The target was Gar1 from Nitrososphaerota, a protein of the H/ACA RNA-protein complex, which converts uridines in RNA to pseudouridine. The sequence used may represent a single domain.

Target sequence: MEQTGLALHIAKSGRLIIQCKSKKVNGKNVFDQRGNKIAKISEIIGPVKSPYISAIPLNEKAKRVIGKKVYIK

The site lay mostly on strands, which contributed Thr4, Gly5, Leu6, Leu8, His9, Ile10, Gln19, Tyr52, Gly67, Lys68 and Lys69. Cys20, Lys21 and Ile66 sat in loops, and Lys63, Arg64 and Val65 were helical. The binder was a nanobody of 119 residues, numbered here sequentially rather than by an antibody scheme.

Starting nanobody: QVQLVESGGGLVQPGGSLRLSCAASGSISSFSFMGWYRQAPGEQRESVASMIDSGRTYYADSVKGRFTISRDNAKNTVALQMNSLKPEDTAVYYCHAARWDGDLVLSYWGQGTQVTVSS

Modelled complex:
Amino acid sequence: MEQTGLALHIAKSGRLIIQCKSKKVNGKNVFDQRGNKIAKISEIIGPVKSPYISAIPLNEKAKRVIGKKVYIK
Amino acid sequence: QVQLVESGGGLVQPGGSLRLSCAASGSISSFSFMGWYRQAPGEQRESVASMIDSGRTYYADSVKGRFTISRDNAKNTVALQMNSLKPEDTAVYYCHAARWDGDLVLSYWGQGTQVTVSS
């Protein structure tokens, strides 16, 4: 299943922080709107009602998605 | 229905300062994200600075220590104080806002304002 999220910022640790609806994201990757794989999901953090994804950037394209929609698949 | 309007761009000498401002119009709730992108001729649009609801900020490495972002969530405005400007900062600066409604990402862009740093 394809899911979308909002890339919020890159944390001090270098992690890409993403708002998403679903918790079913283990083992999945983050893609930009052009279909490029840009990050690998590391963990889910934050409140149960409003979880965040912490993802490890794979390349510099992760900086281009700050404030934009991303895809999780 | 949502419109982002930038102001404050212009021509400035190296070492100078500018303050960009962006106001969001429309009858909507606050944004999860407000910030600034820039695009120089022949280059891709890049993130410059942003702030999320919690107050956490992001700055591109090339602008850290020189640029400061601020938000007024009650007025849905964001500003970028740009100090110690360099020719490399020359670009069109775009205001950007986004919100997550629980299901969809809603994203908005301004028209852009030109910043030129030249002797």

Each design was made from the best one so far, called the reference, and compared with it. All structures and outcomes were computed, and none was confirmed by experiment.

## Design 1: positions 52, 58 and 103

Mutating isoleucine 52 to methionine and tyrosine 58 to phenylalanine in CDR2, with aspartate 103 to glutamine in CDR3, was predicted to make binding worse. Neither the starting nanobody nor this variant could be placed reliably on Gar1, so no contacts could explain the difference. The starting sequence remained the reference.

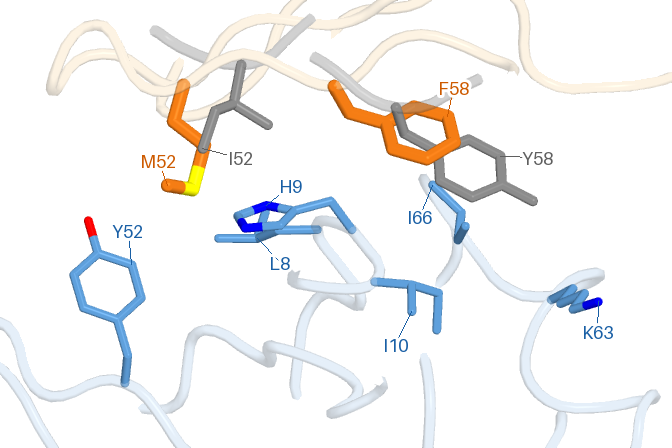
The mutations Ile52 to Met and Tyr58 to Phe are shown near target Leu8, His9, Ile10 and Ile66, with old side chains in gray, new ones in orange and target residues in blue. Only one of the repeated predictions is pictured each time, with dashes for its possible hydrogen bonds; the text counts only contacts that most of the models share.

## Design 2: position 102

Changing glycine 102 to tryptophan in CDR3 increased predicted affinity. The nanobody now took up a defined position on the target, although Trp102 itself only grazed target Lys21. So little contact hardly explained the gain. Glycine allows unusual backbone freedom, and replacing it may have steadied the loop in a shape suited to binding. This design became the reference.

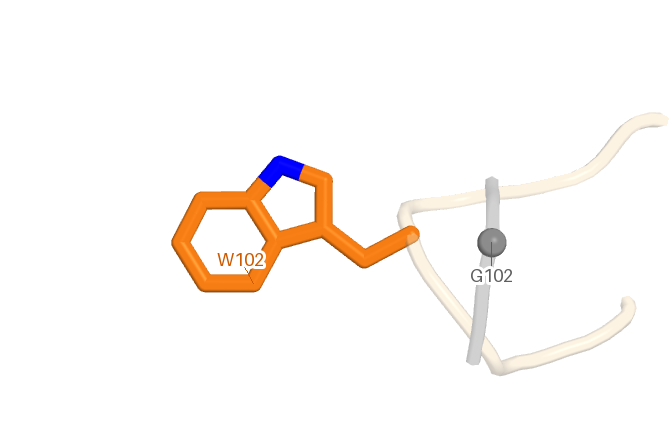
The mutation Gly102 to Trp is shown with the old binder laid onto the new pose, and no target residue is near enough to be drawn.

## Design 3: position 33

The mutation of phenylalanine 33 to leucine in CDR1 was computed to be unfavorable. In the reference, the Phe33 ring lay against target Ile66 and Gly67, whereas with leucine the binding pose became uncertain. Glycine has no side chain and leaves its backbone open to a flat ring. Leucine is also hydrophobic, but its branched shape probably covered this surface less well. The reference kept Phe33.

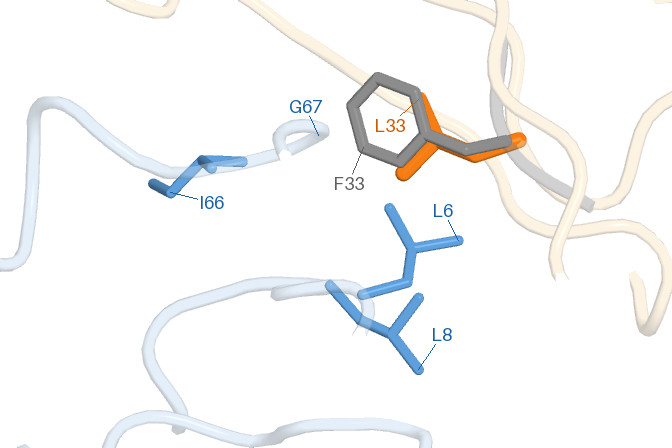
The mutation Phe33 to Leu is shown near target Leu6, Leu8, Ile66 and Gly67, with the variant laid onto the earlier pose.

## Design 4: positions 33, 58 and 104

With phenylalanine 33 changed to tyrosine, tyrosine 58 to phenylalanine and leucine 104 to asparagine, the nanobody was predicted to bind better. Tyr33 preserved the ring contact with target Ile66 and Gly67. In CDR3, Leu104 had made no consistent contact, while Asn104 formed a hydrogen bond with target Lys69, a natural partner for an amide oxygen. Binder Trp100 also gained contact with target Thr4.

Phe58, however, kept only target His9, where tyrosine had also reached Ile66. The new hydrogen bond was a plausible source of the gain, but no single mutation could be credited. All three passed into the new reference.

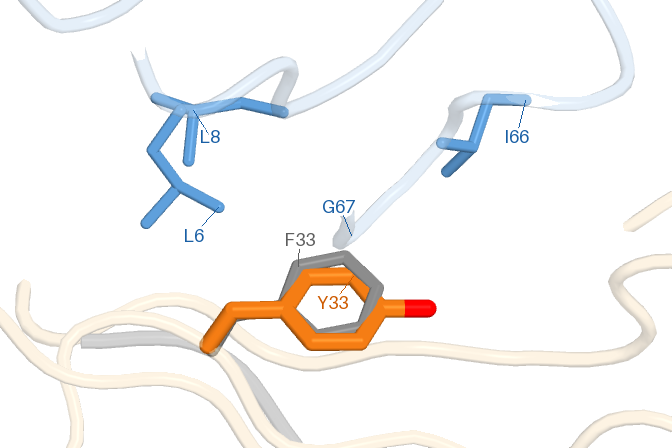
The mutation Phe33 to Tyr is shown beside target Leu6, Leu8, Ile66 and Gly67.

## Design 5: positions 33 and 103

Predicted affinity fell sharply when tyrosine 33 was mutated to proline and aspartate 103 to isoleucine. Tyr33 had covered target Ile66 and Gly67, and Asp103 had brushed Thr4 and Lys21, but the variant had no dependable pose. Proline removed the aromatic ring and may have distorted CDR1, while isoleucine removed a negative charge near a lysine. Either could have contributed, and both were discarded.

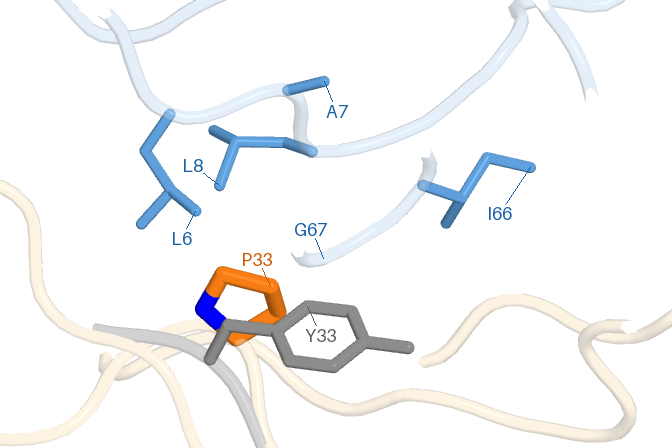
The mutation Tyr33 to Pro is shown near target Leu6, Leu8, Ile66 and Gly67, with the variant laid onto the earlier pose.

## Design 6: position 53

Replacing aspartate 53 with tyrosine in CDR2 left predicted affinity about the same. Asp53 had only marginal contact with target Gln19, whereas the new tyrosine rested against the target's Tyr52 and formed a hydrogen bond with it. The contacts did not explain why this brought no benefit, and they showed that an added interaction need not improve a design. Design 4 remained the reference.

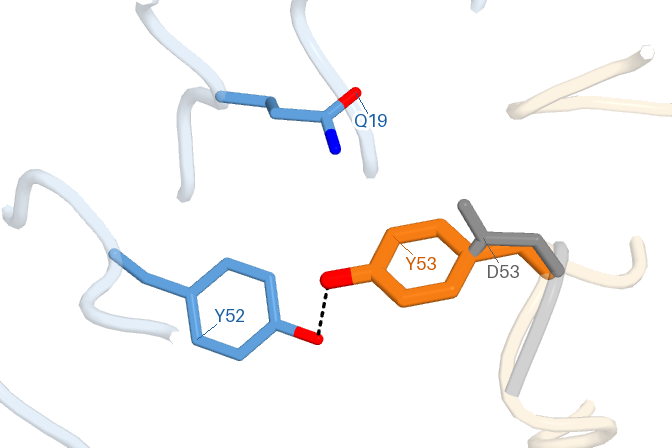
The mutation Asp53 to Tyr is shown with target Gln19 and Tyr52.

## Design 7: position 58

The mutation of phenylalanine 58 back to tyrosine was favored by the calculation. Phe58 had touched only target His9, while Tyr58 lay against His9, Ile10 and Ile66. Neighboring binder Arg56 also came to rest on His9. The hydroxyl group lengthens the side chain and may have helped seat the ring across this patch, although no hydrogen bond appeared.

This single change suggested that design 4 had improved despite its phenylalanine at 58, since a favorable combination can conceal an unfavorable member. Design 7 became the reference.

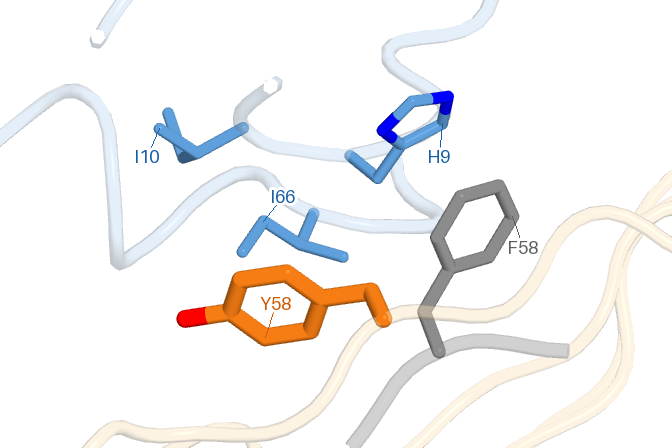
The mutation Phe58 to Tyr is shown beside target His9, Ile10 and Ile66.

## Design 8: positions 33 and 104

Mutating tyrosine 33 to asparagine and asparagine 104 to arginine was expected to hurt binding badly. The reference used these positions to cover target Ile66 and Gly67 and to form a hydrogen bond with Lys69, and the variant could not be positioned with confidence. A small polar side chain was probably a poor substitute for the ring, and arginine may have been repelled by the lysine. Their effects could not be separated, and neither was kept.

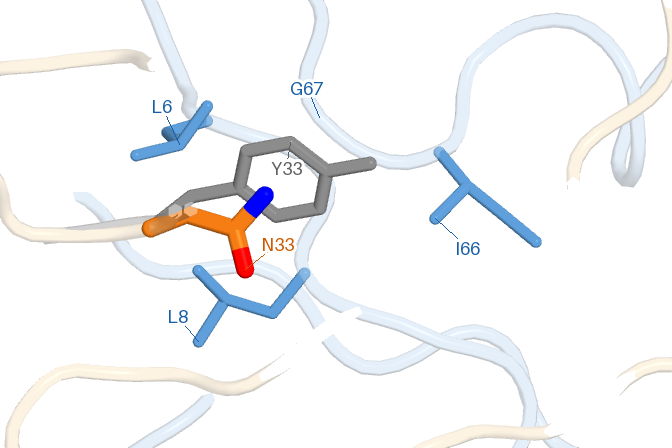
The mutation Tyr33 to Asn is shown near target Leu6, Leu8, Ile66 and Gly67, with the variant laid onto the earlier pose.

## Design 9: positions 32 and 107

Changing serine 32 to alanine in CDR1 and serine 107 to aspartate in CDR3 was computed to be favorable. Ser32 had formed a hydrogen bond with target Gln19, while Ala32 made only light contact with Leu6 and Gln19. Ser107 had skimmed target Gly67, and Asp107 skimmed both Gly67 and Lys68. Binder His96 also lost its hydrogen bond to the Gly67 backbone.

With hydrogen bonds lost and little added, the contacts did not account for the gain. Aspartate may have complemented the nearby lysines, or alanine may have suited hydrophobic Leu6, but both ideas were inferences. The pair was carried into the new reference.

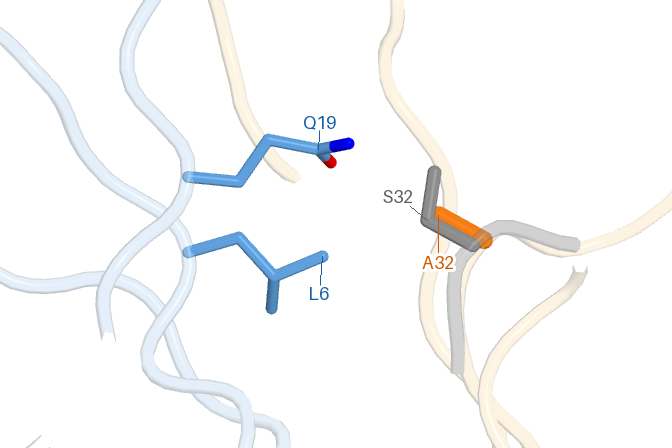
The mutation Ser32 to Ala is shown with target Leu6 and Gln19.

## Design 10: positions 52 and 105

After isoleucine 52 and valine 105 were both mutated to leucine, the nanobody was predicted to bind much worse. Ile52 had rested on target Leu8, and Val105 in CDR3 had fitted against Thr4, Leu6 and Lys69. The variant lost its well-defined pose, conservative though the changes looked. Isoleucine and valine branch next to the backbone, whereas leucine branches one carbon farther out, so shape probably mattered at one or both positions. The reference was unchanged.

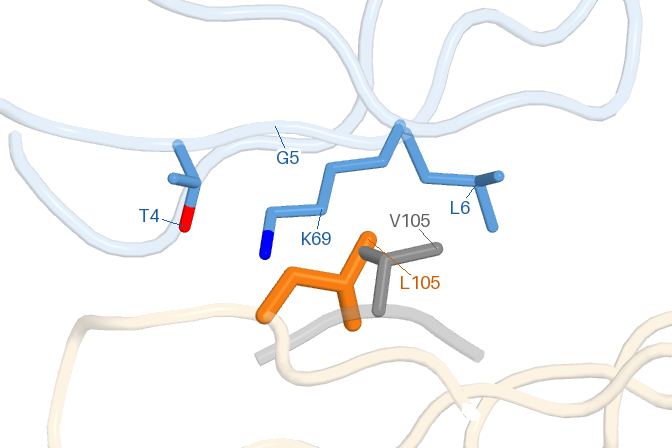
The mutation Val105 to Leu is shown near target Thr4, Gly5, Leu6 and Lys69.

## Design 11: positions 33, 102 and 104

The combination of tyrosine 33 to leucine, tryptophan 102 to glycine and asparagine 104 to leucine was strongly disfavored by the calculation. In the reference, Tyr33 covered target Ile66 and Gly67, the Trp102 backbone formed a hydrogen bond with Lys21, and Asn104 formed one with Lys69. No trustworthy pose remained in the variant.

The result agreed with designs 2 and 3, where glycine at 102 and leucine at 33 had each been the poorer choice. Leucine at 104 also lacked a side-chain group able to accept a hydrogen bond. None of the three was retained.

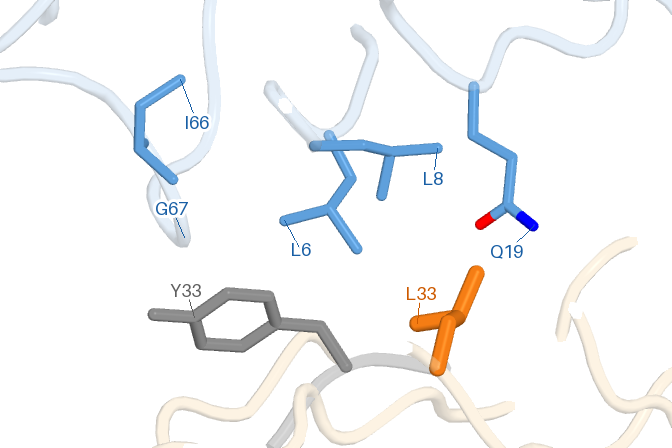
The mutation Tyr33 to Leu is shown near target Leu6, Leu8, Gln19, Ile66 and Gly67.

## Design 12: positions 54, 56 and 100

Mutating serine 54 to asparagine, arginine 56 to leucine and tryptophan 100 to methionine was computed to be roughly neutral. In CDR2, position 54 lost its faint contact with target Tyr52, and Leu56 only grazed His9, on which arginine had rested. In CDR3, Trp100 had spanned target Thr4, Gly5, Leu6, Gln19, Cys20 and Lys21, with a hydrogen bond to Gln19. Met100 kept only the packing against Leu6 and Gln19.

Other contacts shifted as well. Binder Tyr37 gained contact with target Lys68, Val105 reached Gly5, and the Asp103 backbone formed a hydrogen bond with Thr4. Meanwhile, binder Ser47 left target Ile66, Tyr58 left His9, and the Trp102 backbone lost its bond to Lys21. Flexible, hydrophobic methionine may have preserved the core of the contact while these adjustments offset the losses. Design 9 stayed the reference.

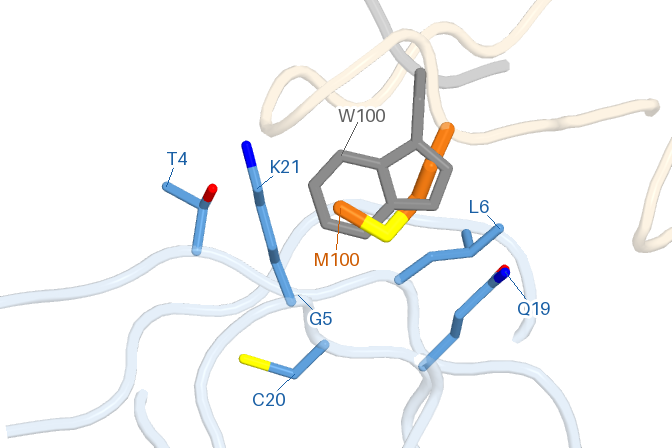
The mutation Trp100 to Met is shown with target Thr4, Gly5, Leu6, Gln19, Cys20 and Lys21.

## Design 13: positions 58, 100 and 105

Changing tyrosine 58 to methionine, tryptophan 100 to glycine and valine 105 to glycine caused a large decrease in predicted affinity. Tyr58 had covered target His9, Ile10 and Ile66, while Trp100 and Val105 had shared the surface around Thr4 and Leu6. The variant had no reliable placement. The glycines removed both side chains from that patch and probably loosened CDR3, and the loss of the ring at 58 may have added to the cost. All three were dropped.

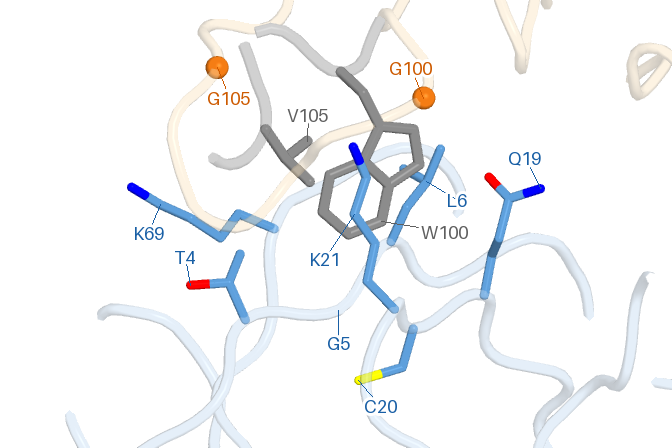
The mutations Trp100 to Gly and Val105 to Gly are shown near target Thr4, Leu6, Gln19 and Lys69, with the variant laid onto the earlier pose.

## Design 14: positions 98, 100 and 105

A variant with alanine 98 changed to leucine, tryptophan 100 to aspartate and valine 105 to glutamate was predicted to bind far worse. All three original CDR3 residues had touched target Leu6, and without them the pose was unresolved. Burying carboxylates against a leucine costs them their water, which nearby lysines apparently could not repay. Leucine at 98 may also have crowded a space that suited alanine. The reference stood.

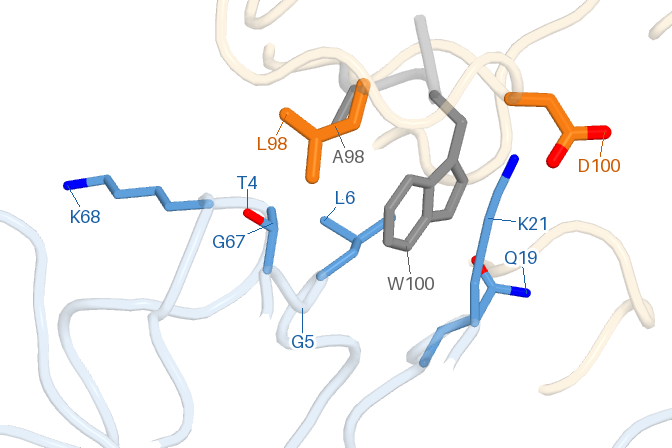
The mutations Trp100 to Asp and Ala98 to Leu are shown near target Thr4, Leu6, Gln19 and Gly67, with the variant laid onto the earlier pose.

## Design 15: positions 33 and 100

Mutating tyrosine 33 to serine and tryptophan 100 to histidine was computed to be highly unfavorable. Tyr33 had lain over target Ile66 and Gly67, and Trp100 over the area around Leu6 and Gln19, but the variant's position was uncertain. Serine offers a hydroxyl without a ring, and histidine is smaller and more polar than tryptophan. Because losing the ring at 33 had already hurt in design 3, the harm could not be assigned to histidine. Neither mutation was kept.

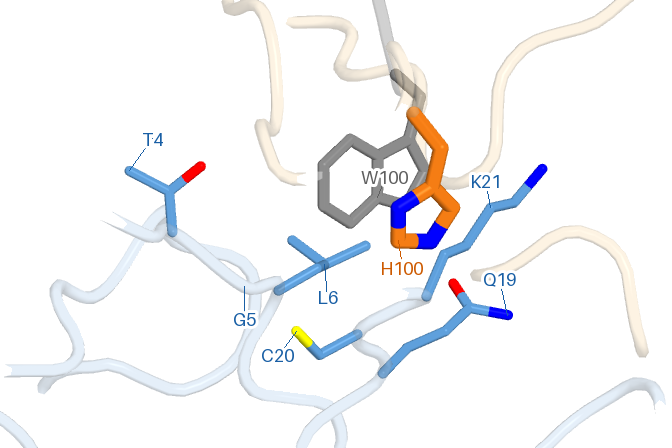
The mutation Trp100 to His is shown near target Thr4, Gly5, Leu6, Gln19, Cys20 and Lys21.

## Design 16: position 102

The mutation of tryptophan 102 to glutamate made no appreciable difference to predicted affinity. Glu102 kept the same backbone hydrogen bond to target Lys21. Since two such different side chains served equally well, the gain in design 2 probably came from replacing glycine and shaping the loop, rather than from the tryptophan ring. The reference retained Trp102.

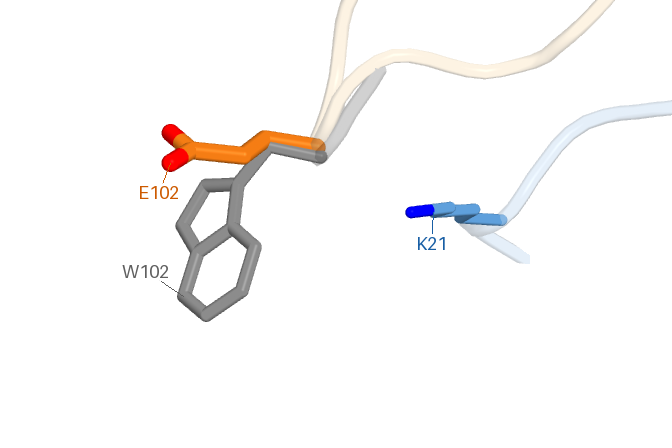
The mutation Trp102 to Glu is shown with target Lys21.

## The final design

Design 9 was the best overall, with a confidently modelled interface and a predicted affinity far above that of the starting nanobody. It carried serine 32 to alanine, phenylalanine 33 to tyrosine, glycine 102 to tryptophan, leucine 104 to asparagine and serine 107 to aspartate.

Final sequence: QVQLVESGGGLVQPGGSLRLSCAASGSISSFAYMGWYRQAPGEQRESVASMIDSGRTYYADSVKGRFTISRDNAKNTVALQMNSLKPEDTAVYYCHAARWDWDNVLDYWGQGTQVTVSS

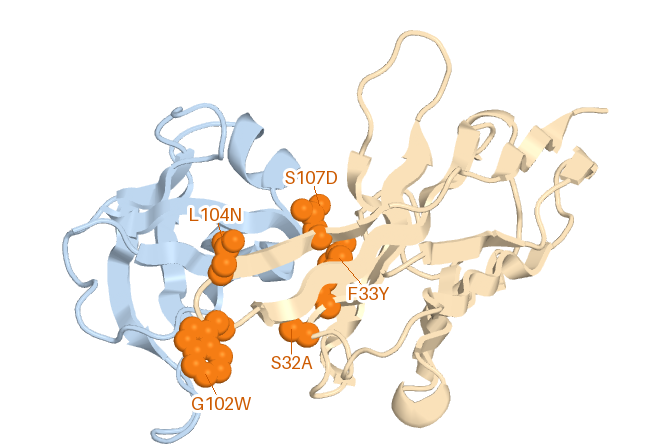
The whole final complex is shown with the target in pale blue, the binder in pale orange and the side chains that differ from the start as orange spheres.

## What the predictions favored on Gar1

The predictions favored hydrophobic cover for target Leu6, supplied by a small Ala98, a large Trp100 and a compact Val105, with methionine tolerated at 100 in one combination. They favored an aromatic ring at binder position 33 over target Ile66 and Gly67, and tyrosine over phenylalanine at 58, against His9, Ile10 and Ile66. Binder Ile52 covered target Leu8, and Arg56 lay on His9. Binder His96 and the framework residues Tyr37, Ser47 and Trp109 added contacts along target Ile66 to Lys68, though these were never mutated.

Near the target's lysines, the favored design had a hydrogen-bond acceptor at 104 for Lys69 and an aspartate at 107 near Lys68, neither tested alone. Position 102 reached Lys21 through its backbone and accepted either tryptophan or glutamate.

The clearest choices to avoid were leucine at 33, phenylalanine at 58 and glycine at 102. On the weaker evidence of combined mutations, the predictions also disfavored other nonaromatic residues at 33, glycine or acidic residues at 100 and 105, arginine at 104, and leucines replacing Ile52 and Val105.